A nanobody against a bacterial VOC domain-containing protein

The starting design was a nanobody that lay across several strands and neighbouring loops of a bacterial VOC domain-containing protein. Every structure and effect described here came from computation, and none was confirmed by experiment.

Target sequence: MNDEIKIKMYSFTLDCKDPHALAKFYAALLNWEAKVINEDWAYVLAPGKKQGQYPCLLFQRNPEFVPPVWPEEPGAQQQMAHLDFAVNDLEKAVQHAIQCGAKVSEKQFSDEWTVMFDPAGHPFCLCEMKSLIESDSFALL

Starting nanobody, numbered sequentially along the chain: QVQLQESGGGLVQAGGSLRLSCAVSGINFSVLNLYWYRQAPGKQRELVAIIDDDGETKYADSAKGRFTISRDNTKNTVYLQMDNLKPEDTAVYYCNARVQLFEYWGQGTQVTVSS

Folding the sequences together gives this model.
Amino acid sequence: MNDEIKIKMYSFTLDCKDPHALAKFYAALLNWEAKVINEDWAYVLAPGKKQGQYPCLLFQRNPEFVPPVWPEEPGAQQQMAHLDFAVNDLEKAVQHAIQCGAKVSEKQFSDEWTVMFDPAGHPFCLCEMKSLIESDSFALL
Amino acid sequence: QVQLQESGGGLVQAGGSLRLSCAVSGINFSVLNLYWYRQAPGKQRELVAIIDDDGETKYADSAKGRFTISRDNTKNTVYLQMDNLKPEDTAVYYCNARVQLFEYWGQGTQVTVSS
Repeated sequence: MNDEIKIKMYSFTLDCKDPHALAKFYAALLNWEAKVINEDWAYVLAPGKKQGQYPCLLFQRNPEFVPPVWPEEPGAQQQMAHLDFAVNDLEKAVQHAIQCGAKVSEKQFSDEWTVMFDPAGHPFCLCEMKSLIESDSFALL
Repeated sequence: QVQLQESGGGLVQAGGSLRLSCAVSGINFSVLNLYWYRQAPGKQRELVAIIDDDGETKYADSAKGRFTISRDNTKNTVYLQMDNLKPEDTAVYYCNARVQLFEYWGQGTQVTVSS
């Protein structure tokens, strides 16, 4: 037990055809900073954080990227993972996401979350979790 | 293709100075964290100095007060100014750049300090 194993979530990577454009969308959605690495890579970073201090979203160029079909259909590309974002006001957050370039899914299964698609076609959820957002602030009070 | 090219190494007498340069191409320099490492014969490679993408610096104890890392984002270059050099500073010095999980190394430049 002298060689302790340490693992840290560093980033979550999304494939897309245009990583720079997708980074701009998530930066606007989250009020984060978009950064370009090169033609194939971009990321978004929470304001005031250094690389590695806080997990970021990383975007990898894939010219052959095929967006998932959601809800799933036999034989179509399935989603393998998606992002969930906690929001304090679901209706306002959905309108904000649309203004940033997201689309609302025609199929929805709950009043407490909304399935959206980012501009590259990735499904993601906006989840009304007012107490979760407030508990982050509550730790400072 | 990302390339890191060190220069400025050489032979210098103890008490002298050298400035190492590392020119970086093929990547957005402004987002890089930049590092100088060195490796003396028979020893493990050791970190000497860091300058992050915000310009904050950090130094190994052996380098403090004698070495200064700096960066020029308009020239895509990181520097290591080495003053009051000692024979124990003799090593191959390597430039290293990191962004996210990507890491790039230069080929190294030899610094030899004679007594």

In CDR1, Ile27 and Asn28 rested against the target's Ile37, with Asn28 also hydrogen-bonding to the backbone of Val36 and Ile37. Val31 lay along the target's Lys35 and made a backbone hydrogen bond to its Gln51. In CDR2, Asp52, Asp54 and Glu56 formed salt bridges with the target's Lys50. In CDR3, Val99, Gln100, Leu101 and Phe102 covered a largely hydrophobic target surface made of Tyr10, Ile37, Trp41, Tyr43 and Leu58. Each step modified the incumbent, the best design up to that point, and was compared with it.

The first step was p.Val31Asn, and the predicted binding call was a loss. The variant could not be placed reliably on the target. Valine had touched the target's Lys35, whose long hydrocarbon stem can serve as a nonpolar surface, and a polar amide probably suited that surface less well.

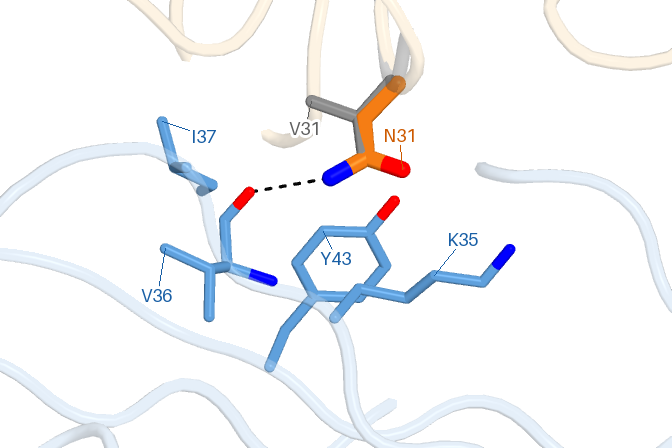
The p.Val31Asn replacement near target Lys35, Val36, Ile37 and Tyr43, with the old side chain gray, the new one orange and target residues blue. Each close-up shows one of several predicted models, with close polar atoms joined by dashes; some don't hold up in repeat predictions, and the text doesn't count them.

With p.Asn28Tyr and p.Leu101Val together, predicted binding strength seemed lower than the incumbent's, and no dependable pose emerged. Tyrosine may have been too large for Asn28's place beside the target backbone, or valine too short to match leucine's contact with target Tyr10. The pair did not separate these possibilities.

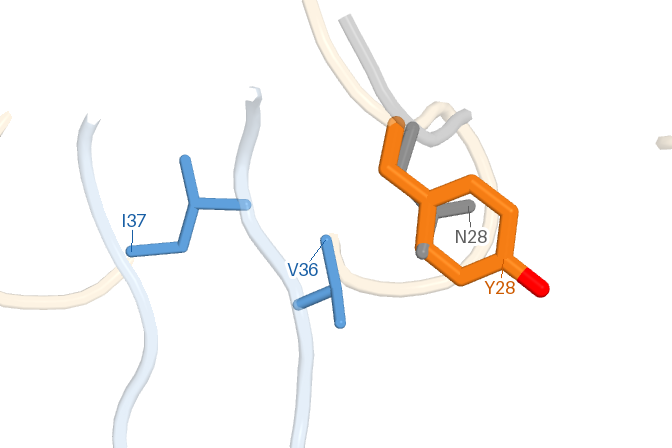
The p.Asn28Tyr replacement beside target Val36 and Ile37.

For p.Phe102Leu, expected binding was on par with the incumbent's. Leucine met the same target residues as phenylalanine, Ile37 and Trp41, suggesting that hydrophobic bulk sufficed here without an aromatic ring. The incumbent stayed unchanged.

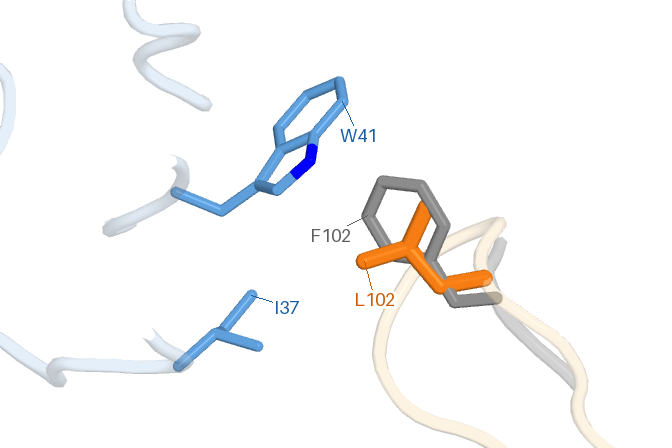
The p.Phe102Leu replacement beside target Ile37 and Trp41.

The p.Asp53Glu variant performed about as well as the incumbent in the prediction. Aspartate had only grazed the target's Gln51, whereas the longer glutamate hydrogen-bonded to it and formed a salt bridge with target Lys35. The new bonds brought no evident benefit, perhaps because exposed polar groups must give up water to pair, and the replacement was set aside.

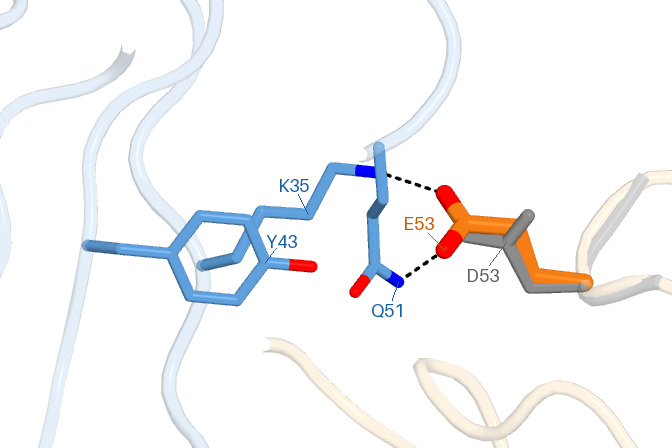
The p.Asp53Glu replacement with target Lys35, Tyr43 and Gln51.

The computed call for p.Val99Met was a loss, and the complex became uncertain. Valine had sat against the target's Ile37 and Tyr43. Methionine is also hydrophobic, but longer and more flexible, so the site appeared to need a compact shape as well as nonpolar chemistry.

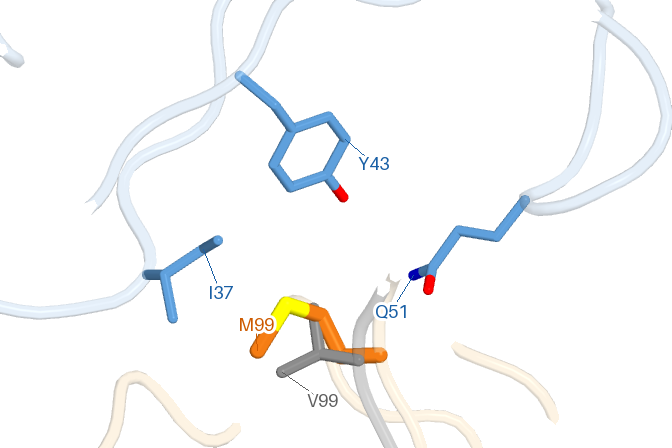
The p.Val99Met replacement with target Ile37, Tyr43 and Gln51.

The next step combined p.Ile27Phe, p.Asn28Val and p.Asn33Ser, and modelled binding seemed weaker than the incumbent's. No trustworthy arrangement was found. Phenylalanine added bulk where isoleucine had met target Ile37, valine removed the amide beside the target's strand, and serine shortened a residue that had only brushed target Gln51. No single replacement could be blamed.

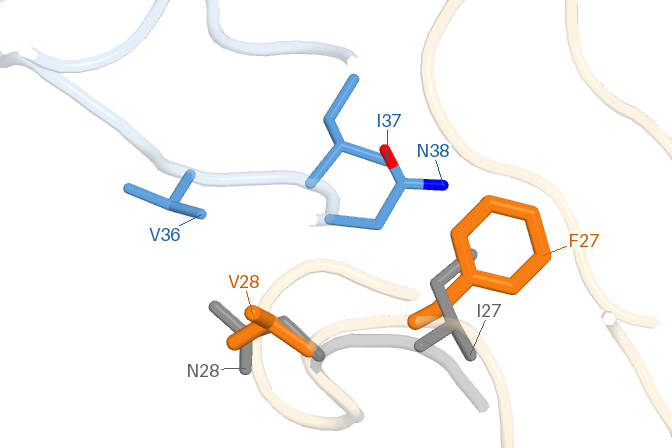
The p.Asn28Val and p.Ile27Phe replacements near target Val36, Ile37 and Asn38.

Binding of p.Asn33Gln was expected to match the incumbent's. Despite its extra methylene, glutamine made the same glancing contact with target Gln51 as asparagine. The position seemed peripheral, and asparagine was retained.

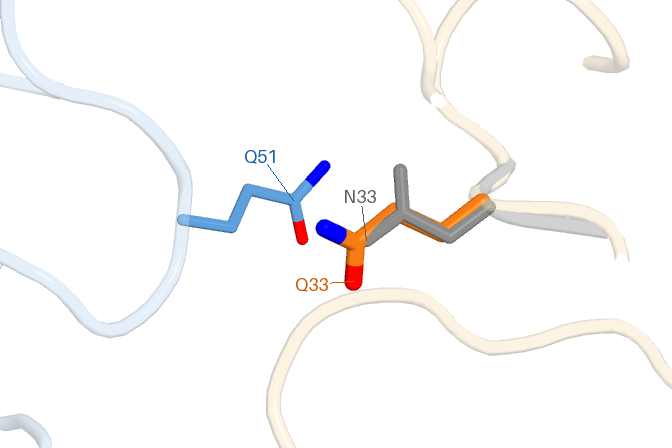
The p.Asn33Gln replacement near target Gln51.

A variant carrying p.Asn28Val, p.Val99Asn and p.Leu101Trp performed worse than the incumbent in the model, with no well-defined binding position. It lost the amide at 28, brought a polar group to the target's Ile37 and Tyr43, and put a large indole where leucine had touched target Tyr10. Any of these could have contributed.

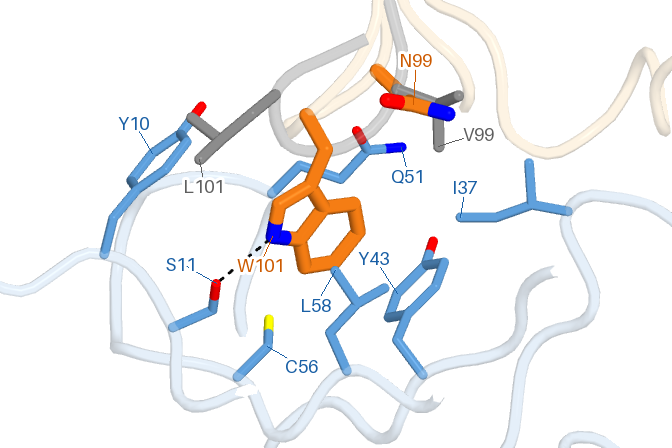
The p.Leu101Trp and p.Val99Asn replacements among target Tyr10, Ile37, Tyr43 and Leu58.

For p.Val31Tyr, the predicted call was a loss, and the pose was again unresolved. Tyrosine offered a broad ring in place of valine's small contact with target Lys35. Since both a polar amide and a bulky aromatic had fared worse, the position seemed to prefer a small nonpolar side chain.

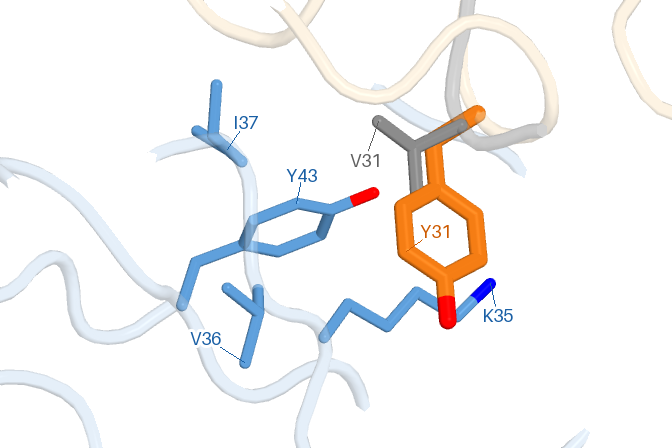
The p.Val31Tyr replacement near target Lys35, Val36, Ile37 and Tyr43.

With p.Val99Tyr and p.Gln100Met, predicted strength fell far below the incumbent's, and the nanobody could not be positioned with confidence. Gln100 had lain against the target's Tyr10, Tyr43 and Leu58, with a backbone hydrogen bond to Gln51. Crowding by tyrosine at 99 would fit the earlier result with methionine there, but the effect of Met100 could not be separated from it.

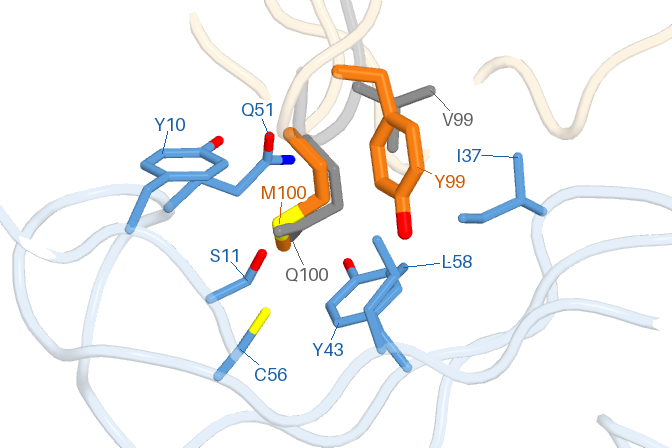
The p.Gln100Met and p.Val99Tyr replacements among target Tyr10, Ile37, Tyr43, Gln51 and Leu58.

The combination of p.Asp54Gly, p.Glu56Asp and p.Val99Pro was expected to bind more weakly than the incumbent and gave no reliable complex. Glycine removed a carboxylate that had paired with target Lys50, and aspartate shortened another. Proline constrained the CDR3 backbone beside target Ile37 and Tyr43. Charge, reach and loop shape were all plausible causes.

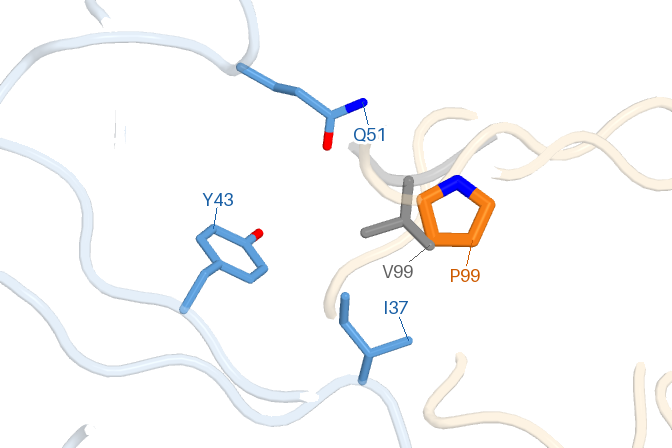
The p.Val99Pro replacement with target Ile37, Tyr43 and Gln51.

The variant with p.Val99Asn and p.Phe102Tyr performed worse than the incumbent in the prediction, and its placement was doubtful. Both replacements added polarity where nonpolar side chains had flanked the target's Ile37, an amide toward Tyr43 and a hydroxyl toward Trp41. Burying such groups without partners may have been costly.

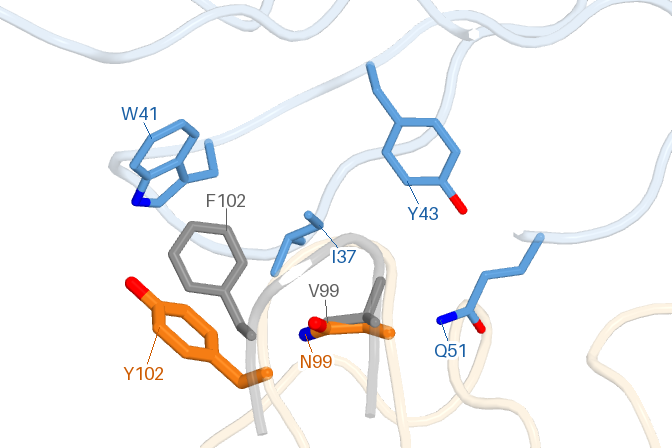
The p.Val99Asn and p.Phe102Tyr replacements with target Ile37, Trp41 and Tyr43.

The modelled call for p.Asn33Ser with p.Val99Tyr was a large loss, without a credible pose. Asn33 had made little contact with the target, while both variants bearing Tyr99 had dropped sharply. A ring too large for valine's place against target Ile37 and Tyr43 was the likelier cause, although it was never tested alone.

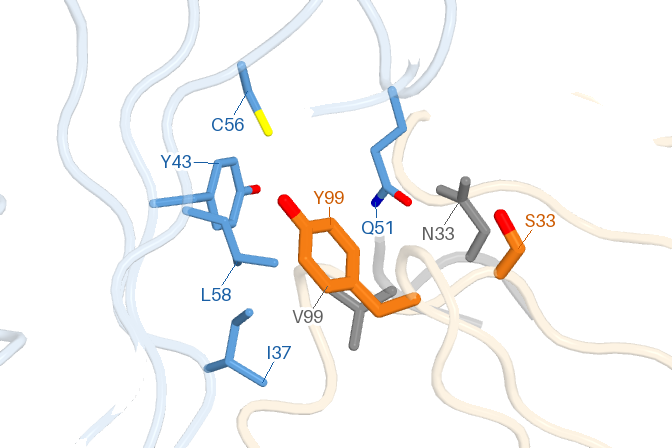
The p.Val99Tyr and p.Asn33Ser replacements near target Ile37, Tyr43 and Gln51.

With p.Ile27Leu and p.Phe102Leu, predicted strength rose above the incumbent's. Leu102 kept the contacts with target Ile37 and Trp41, while Leu27 only skimmed Ile37 and Asn38. The nanobody's Gly26 gained a backbone hydrogen bond to target Asn38, and its Glu56 lost the salt bridge with Lys50. Because p.Phe102Leu alone had been neutral, the gain probably involved Leu27, alone or in combination, perhaps through a small shift of CDR1. This variant became the incumbent.

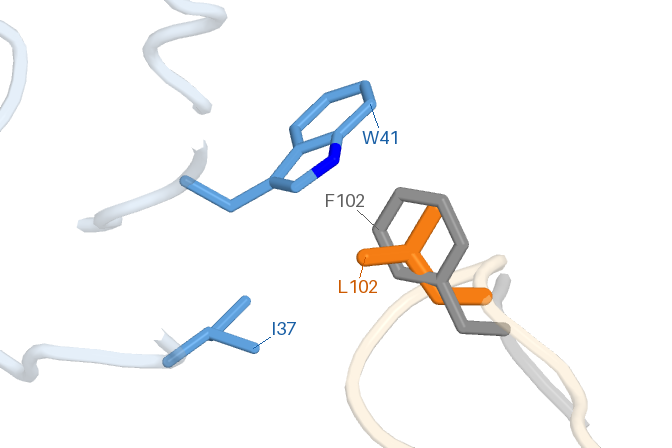
The p.Phe102Leu replacement against target Ile37 and Trp41.

For p.Gln100Val, expected binding was stronger than the new incumbent's. In that design, glutamine touched the target's Tyr10, Tyr43, Cys56 and Leu58 and hydrogen-bonded to Gln51 through both backbone and side chain. Valine gave up the side-chain bond but kept everything else. A compact, less flexible hydrophobe apparently suited these largely nonpolar surroundings better than an amide did, and it was carried forward.

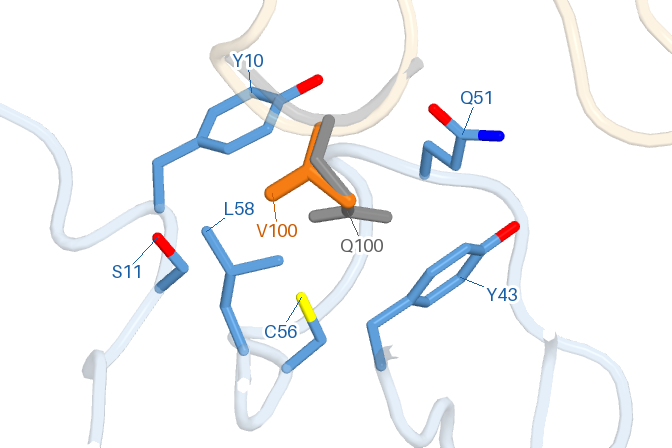
The p.Gln100Val replacement among target Tyr10, Tyr43, Gln51, Cys56 and Leu58.

The variant with p.Val99Pro and p.Leu101Met performed far worse than the incumbent in the model. Proline still touched target Ile37 but lost Tyr43, while methionine kept leucine's contact with Tyr10. The nanobody's Asp53 gained a salt bridge to target Lys35, and Val100 a backbone hydrogen bond to Tyr10, yet these did not compensate. The lost packing and proline's backbone constraint were plausible causes, though methionine could not be excluded.

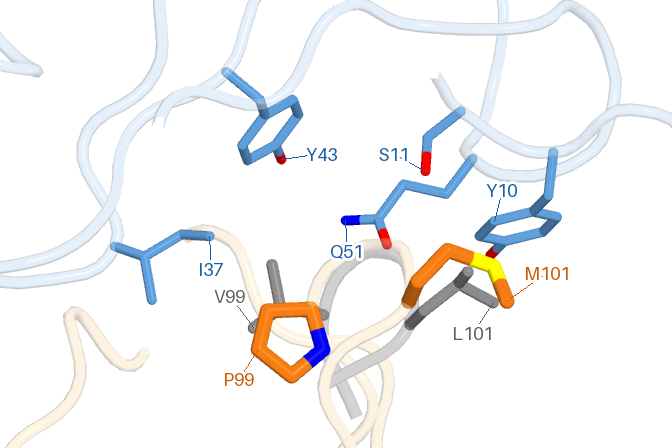
The p.Val99Pro and p.Leu101Met replacements with target Tyr10, Ile37 and Tyr43.

The predicted call for p.Asp52Glu with p.Asp53Glu was a gain. Glu52 kept the salt bridge to target Lys50, Glu53 turned a marginal contact with Gln51 into a hydrogen bond, and Glu56 recovered its bridge to Lys50. Longer side chains may have let the acidic loop fit the lysine better. Since p.Asp53Glu alone had been neutral in the starting design, the hydrogen bond was an unlikely sole explanation. Both replacements were kept.

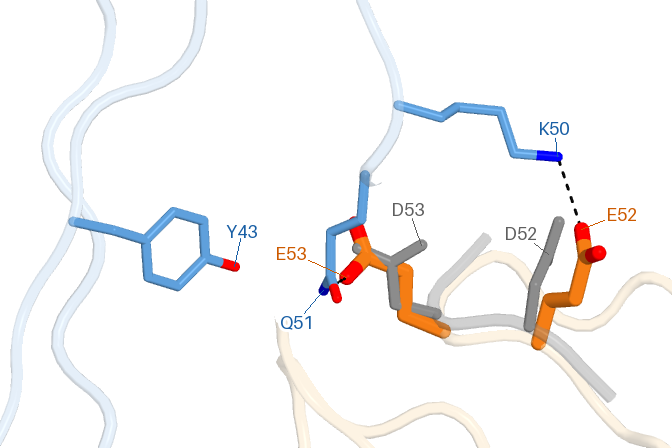
The p.Asp53Glu and p.Asp52Glu replacements with target Tyr43, Lys50 and Gln51.

With p.Lys58Glu, p.Leu101Ile and p.Glu103Ser, computed binding strength seemed higher than the incumbent's. Isoleucine retained the contact with target Tyr10 and also reached target Leu58, extending the hydrophobic interface. The nanobody's positions 58 and 103 had no persistent target contact before or after. The added packing was the visible explanation, but indirect effects of the charge changes remained possible. All three replacements were kept.

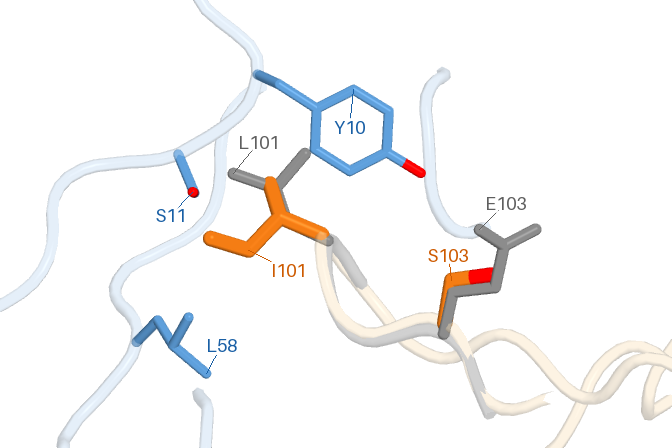
The p.Leu101Ile and p.Glu103Ser replacements near target Tyr10, Ser11 and Leu58.

This last variant was the best overall, with a confidently modelled interface and far better predicted binding than the starting design. It carried p.Ile27Leu, p.Asp52Glu, p.Asp53Glu, p.Lys58Glu, p.Gln100Val, p.Leu101Ile, p.Phe102Leu and p.Glu103Ser.

Final nanobody: QVQLQESGGGLVQAGGSLRLSCAVSGLNFSVLNLYWYRQAPGKQRELVAIIEEDGETEYADSAKGRFTISRDNTKNTVYLQMDNLKPEDTAVYYCNARVVILSYWGQGTQVTVSS

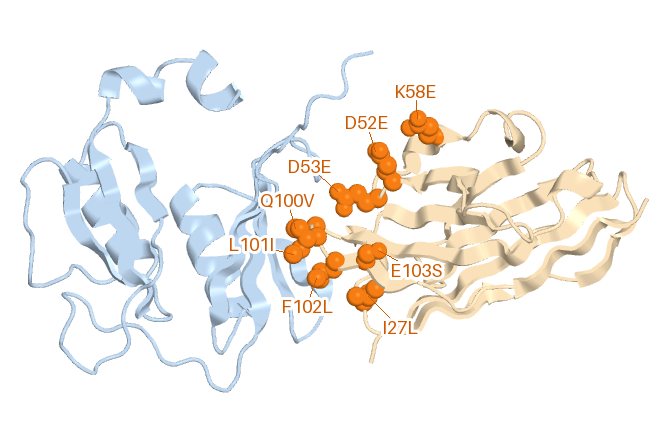
The final complex, with the target pale blue, the nanobody pale orange and side chains that differ from the start as orange spheres.

Against this target, the predictions favored an aliphatic run in CDR3: Val99 on the target's Ile37 and Tyr43, Val100 among Tyr10, Tyr43, Cys56 and Leu58, Ile101 on Tyr10 and Leu58, and Leu102 on Ile37 and Trp41, where phenylalanine also served. In CDR1, they favored Gly26 and Asn28 hydrogen-bonding along the target strand from Val36 to Asn38, with a small nonpolar Val31 against Lys35. In CDR2, they favored acidic residues at 52, 54 and 56 around the target's Lys50.

The predictions argued most consistently against replacing Val99, since every variant with a longer, aromatic, polar or cyclic residue there fared worse, although only methionine was tested alone. They also disfavored asparagine or tyrosine at 31 and, on evidence from combined replacements only, the removal of Asn28. Extra polar bonds at the margin did not by themselves improve predicted binding, and they did not rescue a variant whose hydrophobic fit had been disturbed.